Designing a nanobody against a Pseudovibrio homeodomain-like protein

The target is a homeodomain-like domain-containing protein from Pseudovibrio, and the sequence used may be just one domain of it.

Target sequence: MTIFPTDQTILVRTRQGMSFNRIAQIYGVSKCHVAAIYSAAKGLPAAFPAPKREERQRAKCPIFFEMPLEAQDIVLEVKMNNGTSLDAIFRANNNSPTATSSRRQLFYNLADKLGWSVPTIATNTQYSEQCVRTAIKEHCKANNLPQPASYRTRTREVNHAL

The binder is a nanobody of 114 residues.

Starting sequence: QVQLVESGGGLVQAGGSLRLSCAASGSISSIYVMGWYRQAPGKQRELVAAIFSRGRTNYADSVKGRFTLSRDNAKNTVYLQMNSLKPEDTAVYYCNVVGLDEYWGQGTQVTVSS

Predicted structure:
């Protein structure tokens, strides 16, 4: 096969609407390289299927698709339990009761089921550490649950160890 | 769009078995969870069993050891094998798929007589 898999994947991402800059970051290539692939394919018959709905959502909400696999399963479990969209969970300015409770459940489950620390949860979900701590506290209070062991590890202790 | 069709419900005596099927038509995302909820009259809907696209399964405590969830990827179908059925298992069983979107089946009645 003479077609390079990376260039083919890059072309698919451009047709899915992912920015050239983001593609360059993900695949370790220059923005100019991405633009060259896009331009070279312009006007040719589509050798690839139209972007699937999943690939368009991946471009719009990369947080979920870039999470570790076990964390993705927890997000899906939260969505299943609450009927919540990925956008509602990961859009910080969505303060609906369903979105808020879903985020709280997600952060609690990441701490409880995966043993993630507050800083790790914050980094992987792109919420502040304070937001994460508050969400876990409120979830425990609302559901009469003990705080997870990883939540009890104080941030000051973690900060000094790093 | 995805349509979910349940089958296999019915009336069975306590201690008996049933096998529920849920066939998905249409395109499901590569990352999903698929499973079964049940709702008895006057009660909240509860998760019974779920299987993730990567193969992990979850079961409600009340059904562990009695119910087995399996999947046929070629047919986009999940099966719930229900053994040692009890009257408290009586409910409408709903198939559910969650990925980017959420889809529900119409429900199938399971009735367990004493």
């Amino acid at each position: 096969m003479t077609i390079f898999p990376t260039d083919q994947t890059i072309l698919v991402r451009t047709r899915q609407g992912m920015s050239f800059n983001r593609i360059a970051q993900i695949y370790g290539v220059s923005k100019c390289h991405v633009a060259a692939i896009y331009s070279a394919a312009k006007g040719l018959p589509a050798a690839f299927p139209a972007p699937k709905r999943e690939e368009r959502q991946r471009a719009k909400c990369p947080i979920f698709f870039e999470m570790p696999l076990e964390a993705q399963d927890i997000v899906l479990e939260v969505k299943m339990n609450n009927g919540t969209s990925l956008d509602a969970i990961f859009r910080a300015n969505n303060n609906s009761p369903t979105a808020t409770s879903s985020r709280r459940q997600l952060f609690y489950n990441l701490a409880d089921k995966l043993g993630w620390s507050v800083p790790t949860i914050a980094t992987n979900t792109q919420y502040s550490e304070q937001c994460v701590r508050t969400a876990i506290k409120e979830h425990c209070k609302a559901n009469n649950l003990p705080q997870p062991a990883s939540y009890r590890t104080r941030t000051r202790e973690v900060n000094h160890a790093l | 769009q995805v349509q979910l069709v349940e089958s296999g419900g019915g009336l069975v005596q306590a201690g008996g078995s049933l096998r529920l099927s849920c066939a998905a038509s249409g395109s499901i995302s590569s990352i999903y969870v698929m499973g079964w909820y049940r709702q008895a009259p006057g009660k909240q809907r509860e998760l019974v069993a779920a299987i993730f696209s990567r193969g992990r399964t979850n079961y409600a405590d009340s059904v562990k050891g009695r119910f087995t969830l399996s999947r046929d990827n070629a047919k986009n179908t999940v099966y719930l094998q229900m053994n040692s059925l009890k009257p408290e298992d009586t409910a409408v069983y709903y198939c559910n798929v969650v990925g980017l979107d959420e889809y529900w089946g119409q429900g199938t009645q399971v009735t367990v007589s004493s």

Residues are numbered sequentially along each chain, not by an antibody scheme. The site is a helical surface of the target that includes charged residues such as R53, E54, D73, E77 and K79 and hydrophobic ones such as F64, F65, L76 and M80. All structures and effects here are predicted, and none is measured. Each variant is made from, and compared with, the best design so far, called the parent.

What happens with G99F, in the nanobody's CDR3? Computed binding goes down. In the parent, G99 makes a backbone hydrogen bond to the target's K79, whereas the variant cannot be placed reliably on the target. The loop may need glycine's flexibility or lack room for a ring.

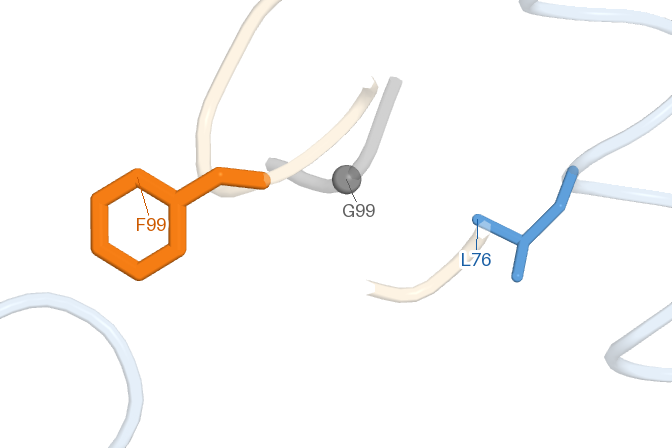
G99F near target L76, with the variant laid onto the parent's pose; in the close-ups the old side chain is gray, the new one orange and target residues blue. The close-ups each come from a single predicted structure, whose polar contacts are dashed; the discussion ignores those that don't recur across predictions.

How do V98I and D101F, both in CDR3, fare together? Predicted binding is improved, and this variant becomes the parent. V98 lay against the target's K79 and M80, while the larger I98 meets L76 and M80. F101 gives up the aspartate's salt bridge to target R53 and rests against R53 and Q57, whose long side chains offer a ring some nonpolar surface. The pose also shifts: binder Y32 takes over target F64 and F65 from I31 and reaches Q72, and binder S30 loses its hydrogen bond to E54. Neither edit can be credited alone.

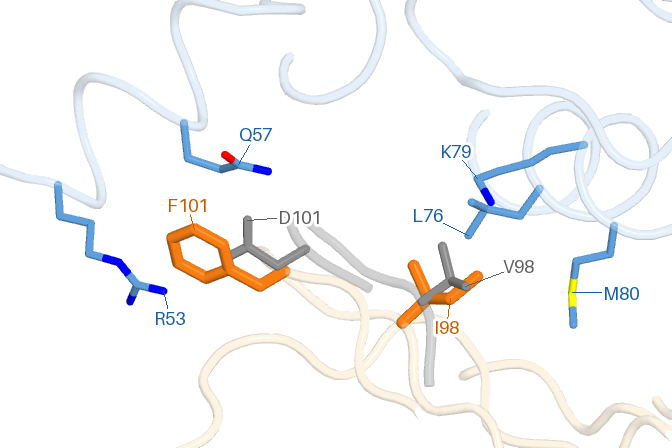
V98I and D101F with target R53, Q57, L76, K79 and M80, the old binder laid onto the new pose.

What does R54V do in CDR2? It makes a far poorer predicted binder. The parent's R54 lies against target E70 and forms a salt bridge with it, and with valine no dependable pose emerges. A short, branched side chain probably suits this spot badly, though the lost contact may not explain the whole drop.

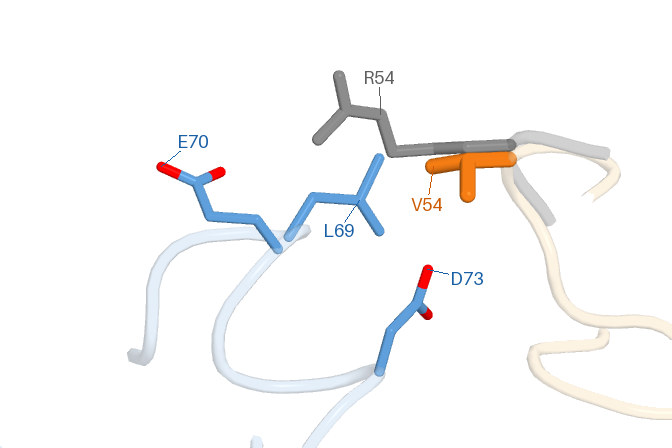
R54V beside target L69, E70 and D73.

What follows from L100V, in CDR3? Computed binding goes up, and the edit is kept. Valine touches the same target residues as leucine, E54, Q57, R58 and F65, although a backbone hydrogen bond to Q57 disappears. The pose shifts, and binder F101 now also reaches E54. The smaller side chain may let the loop settle more snugly against the helix.

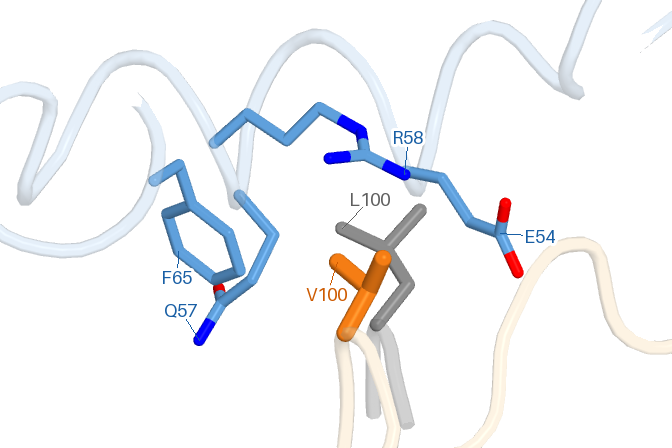
L100V with target E54, Q57, R58 and F65, the old binder laid onto the new pose.

How does the design respond to F52Y, in CDR2? Predicted binding is sharply reduced. The parent's F52 sits against the target's D73 and E77, but the tyrosine variant has no trustworthy placement. The only addition is a hydroxyl, which may be hard to accommodate where the ring meets the helix.

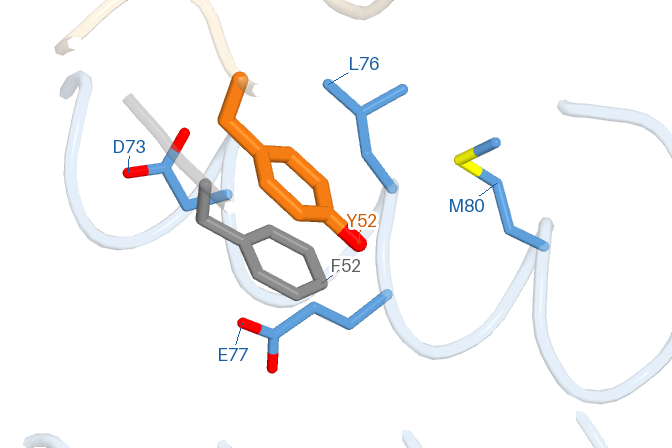
F52Y with target D73, L76, E77 and M80.

What about V100P, in CDR3? Computed binding falls a long way. Valine's contacts with target E54, Q57, R58 and F65 give way to an uncertain pose. Proline is similar in size and also nonpolar, so the likely cause is its ring, which restricts the backbone and removes the amide hydrogen.

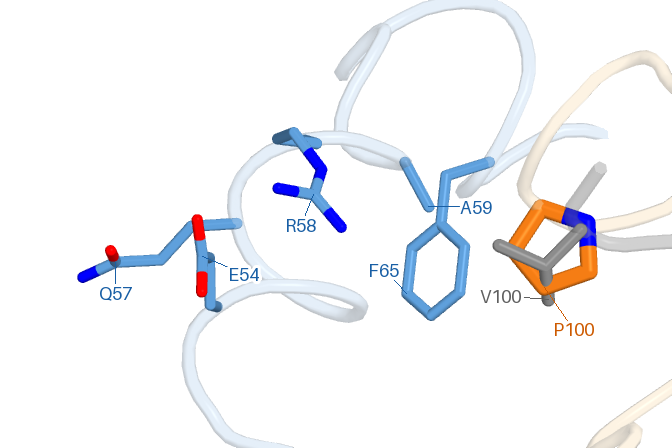
V100P with target E54, Q57, R58, A59 and F65.

Where does Y32L, in CDR1, lead? It gives a better predicted binder, which becomes the parent. Tyrosine touched the target's F64, F65, Q72 and L76, and leucine keeps only F64 and L76. The pose shifts, and binder R54 loses touch with L69. These lost contacts do not explain the gain, but a compact, wholly nonpolar side chain may fit this hydrophobic patch more comfortably.

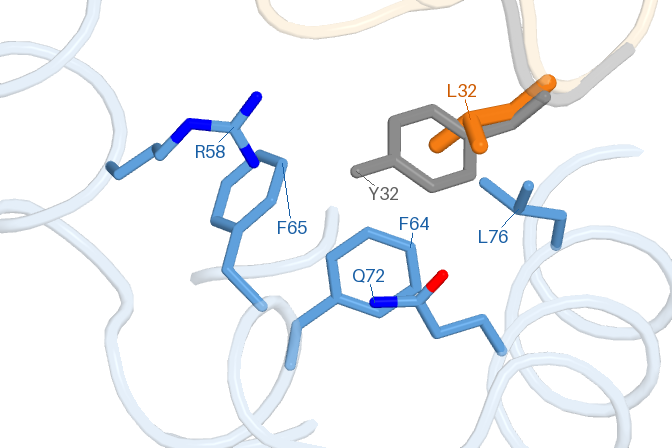
Y32L with target R58, F64, F65, Q72 and L76.

What does F52Y do in this new parent? Computed binding goes down. This time the complex can be placed: where F52 touched target D73 and E77, Y52 also reaches L76 and M80, and binder S53 gains a hydrogen bond to D73. The extra contacts do not account for the decline, which may reflect the cost of partly burying a hydroxyl.

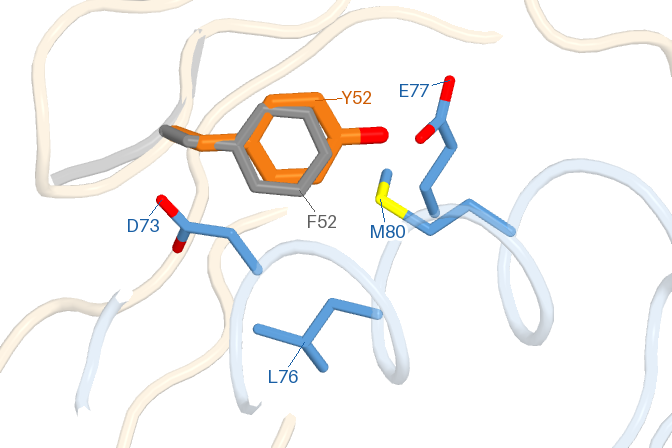
F52Y with target D73, L76, E77 and M80, the old binder laid onto the new pose.

And R54F, in CDR2? The variant is a poorer predicted binder. Arginine lay against target E70, and the ring covers both L69 and E70. Binder S53 gains a hydrogen bond to D73, while I98 loses contact with L76. A positive, flexible side chain plausibly suits this acidic stretch better than a neutral ring.

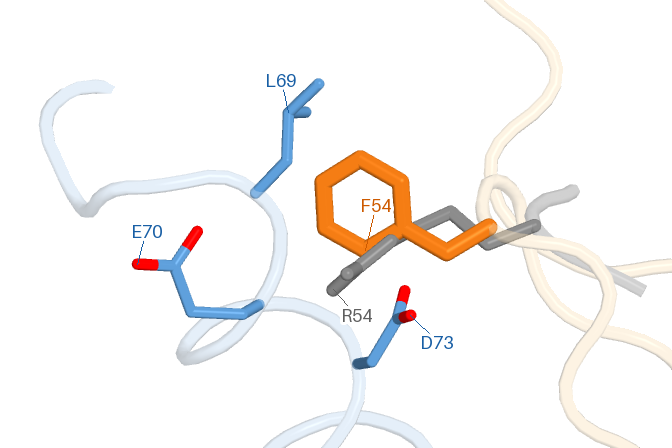
R54F beside target L69, E70 and D73.

What is the effect of V100D, in CDR3? Predicted binding is greatly reduced. The parent's valine nestles against target E54, Q57 and R58, whereas the aspartate variant finds no convincing pose. Although R58 is a possible charge partner, the carboxylate would probably be partly shielded from water and close to the acidic E54.

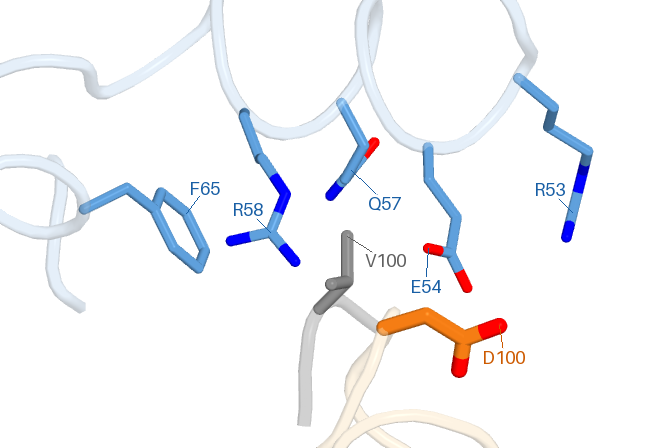
V100D with target R53, E54, Q57, R58 and F65, the variant laid onto the parent's pose.

How does E102S, also in CDR3, turn out? Computed binding drops steeply. E102 forms a salt bridge with the target's K79, and with serine the nanobody's position becomes uncertain. Serine has neither the charge nor the reach of glutamate, which suggests that this pairing helps anchor the loop.

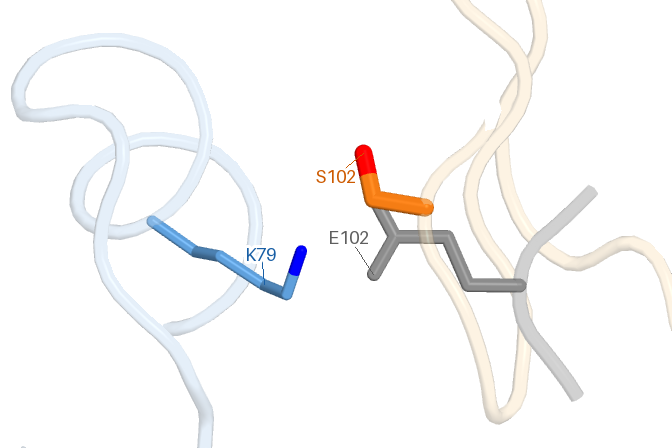
E102S beside target K79.

What comes of V33A, in CDR1? Predicted binding is improved, and the edit is carried forward. Valine pressed against target L76 and M80, which alanine only grazes. Other binder residues gain, however: F52 reaches M80, S53 hydrogen-bonds to D73, and R54 regains L69. Trimming this side chain seems to make room for CDR2 to close in on the helix.

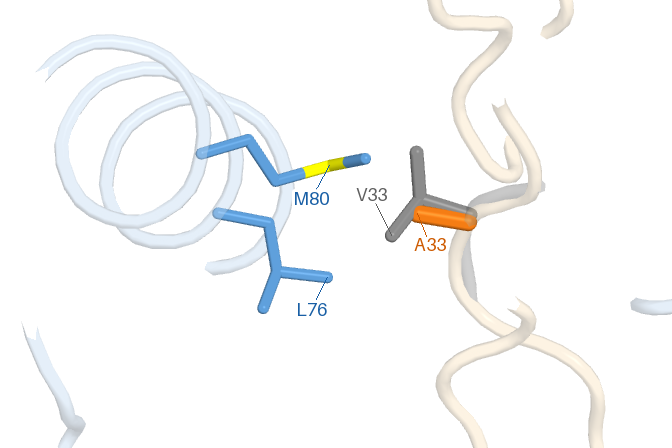
V33A with target L76 and M80, the old binder laid onto the new pose.

How do I31F in CDR1 and R54G in CDR2 perform together? Computed binding goes down. Position 31 has no consistent contact with the target before or after. R54 stretched across target L69, E70 and D73, while glycine merely brushes D73. That loss is a plausible cause, but an indirect effect of F31 cannot be excluded.

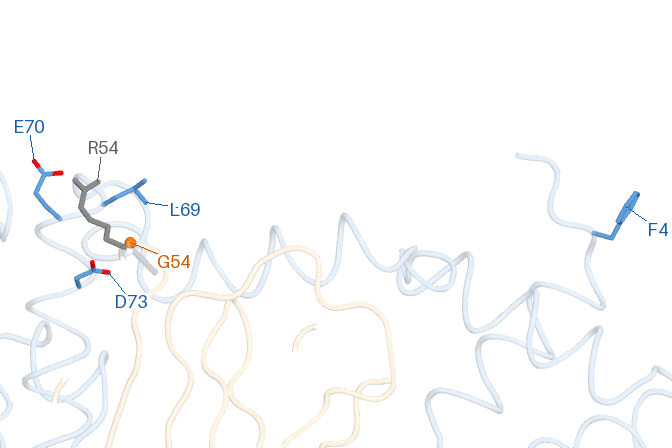
R54G with target F4, L69, E70 and D73.

What happens when F52Y in CDR2 is paired with F101S in CDR3? The result is a poorer predicted binder. Y52 keeps the phenylalanine's contacts with target D73, L76, E77 and M80. F101 covered R53, E54 and Q57, but serine hardly reaches Q57. Either the added hydroxyl at 52 or the missing ring at 101 could be responsible, or both.

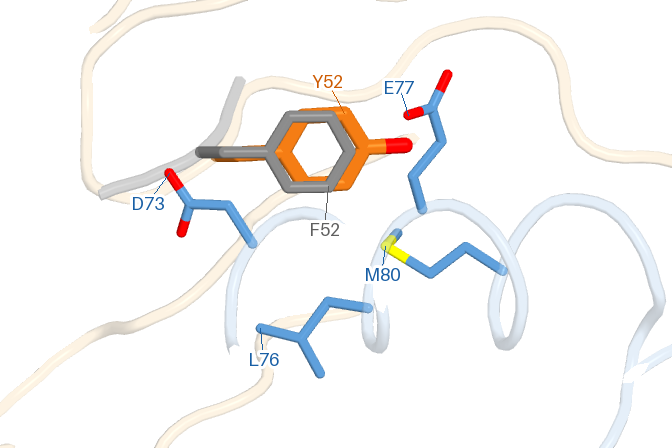
F52Y with target D73, L76, E77 and M80.

What does L32D do in CDR1? Predicted binding is reduced by a wide margin. Leucine sat against the target's F64 and L76, whereas aspartate only skims F64, F65, D73 and L76, and binder R54 loses D73. A negative charge is likely a poor match for a hydrophobic patch with an acidic neighbor.

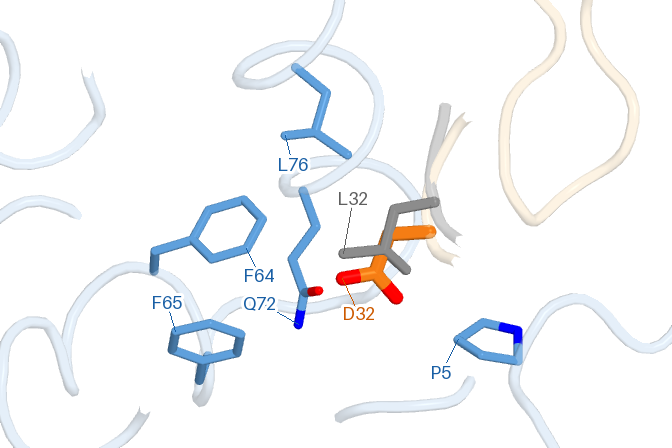
L32D with target P5, F64, F65, Q72 and L76.

What about F101D, which restores the starting residue in CDR3? Computed binding goes down. The ring lay across target R53, E54 and Q57. Aspartate forms a salt bridge with R53 and a hydrogen bond with Q57, but no longer touches E54. Exposed polar bonds compete with water, so they may be worth less than the ring's broad contact. This single edit supports phenylalanine at 101 in its own right, at least in this parent.

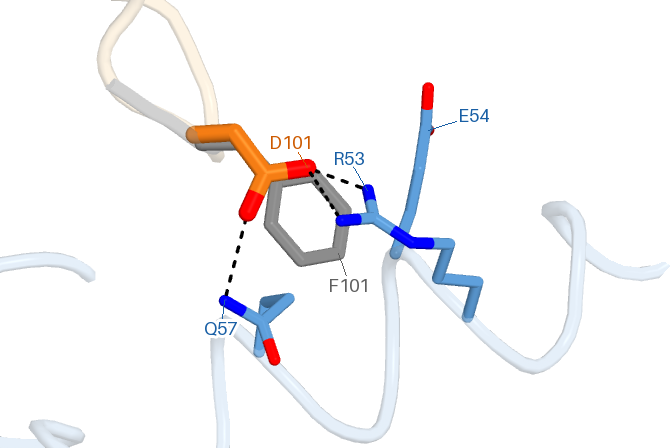
F101D with target R53, E54 and Q57.

How does E102L, in CDR3, compare with the parent? It is a much poorer predicted binder. Leucine cannot make glutamate's salt bridge to target K79, and the pose is no longer well defined. Since a small polar and a larger nonpolar replacement both fare badly, the negative charge is probably what matters.

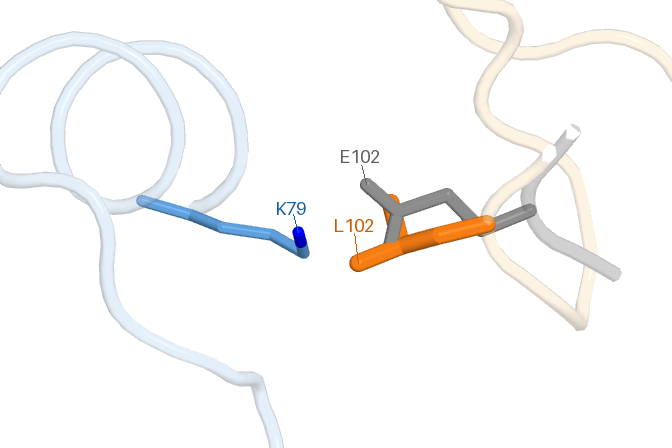
E102L beside target K79, the variant laid onto the parent's pose.

And what of F52E, in CDR2? Computed binding falls heavily. F52 spans the target's D73, L76, E77 and M80, while the glutamate variant yields no reliable complex. The edit removes a ring from beside L76 and M80 and brings a negative charge near D73 and E77, and both changes are likely to hurt.

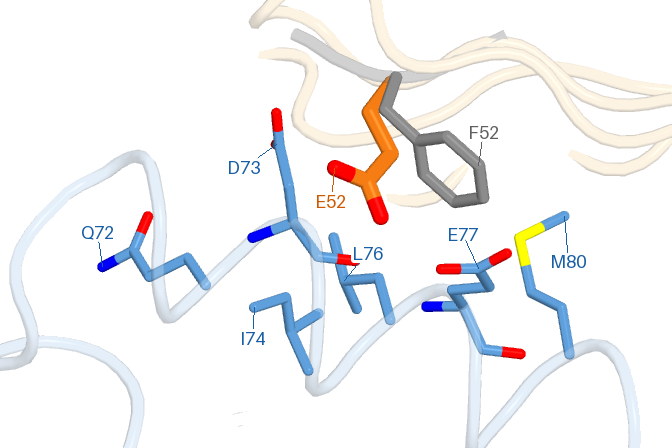
F52E with target Q72, D73, I74, L76, E77 and M80, the variant laid onto the parent's pose.

The best design overall carries Y32L, V33A, V98I, L100V and D101F. It is a far better predicted binder than the start, and its interface is modelled with confidence.

Final sequence: QVQLVESGGGLVQAGGSLRLSCAASGSISSILAMGWYRQAPGKQRELVAAIFSRGRTNYADSVKGRFTLSRDNAKNTVYLQMNSLKPEDTAVYYCNVIGVFEYWGQGTQVTVSS

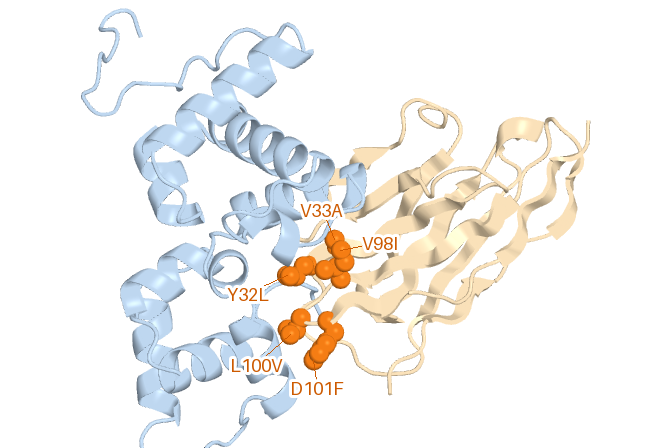
The final complex, with the target pale blue, the binder pale orange and side chains that differ from the start as orange spheres.

Against this target, the predictions favor well-fitted nonpolar side chains around F64, L76 and M80: leucine at binder position 32, a small alanine at 33, phenylalanine at 52 and isoleucine at 98, the last tested only alongside another edit. The unedited binder residues Y37, L47 and A50 also surround M80. Along target R53 to R58, they favor a compact valine at 100 and an aromatic ring at 101, with glycine retained at 99.

Around that core, the predictions favor glutamate at binder position 102, paired with target K79, and arginine at 54, along L69, E70 and D73. The final model also has a salt bridge from binder R56 to E77, although R56 lies near the like-charged K113, and hydrogen bonds from binder S29, S53 and N58 to target E54, D73 and N81, respectively. None of those binder positions was varied. The predictions argue against acidic residues at binder positions 32, 52, 100 and 101, tyrosine at 52, phenylalanine at 99, proline at 100, and removing the charge at 54 or 102.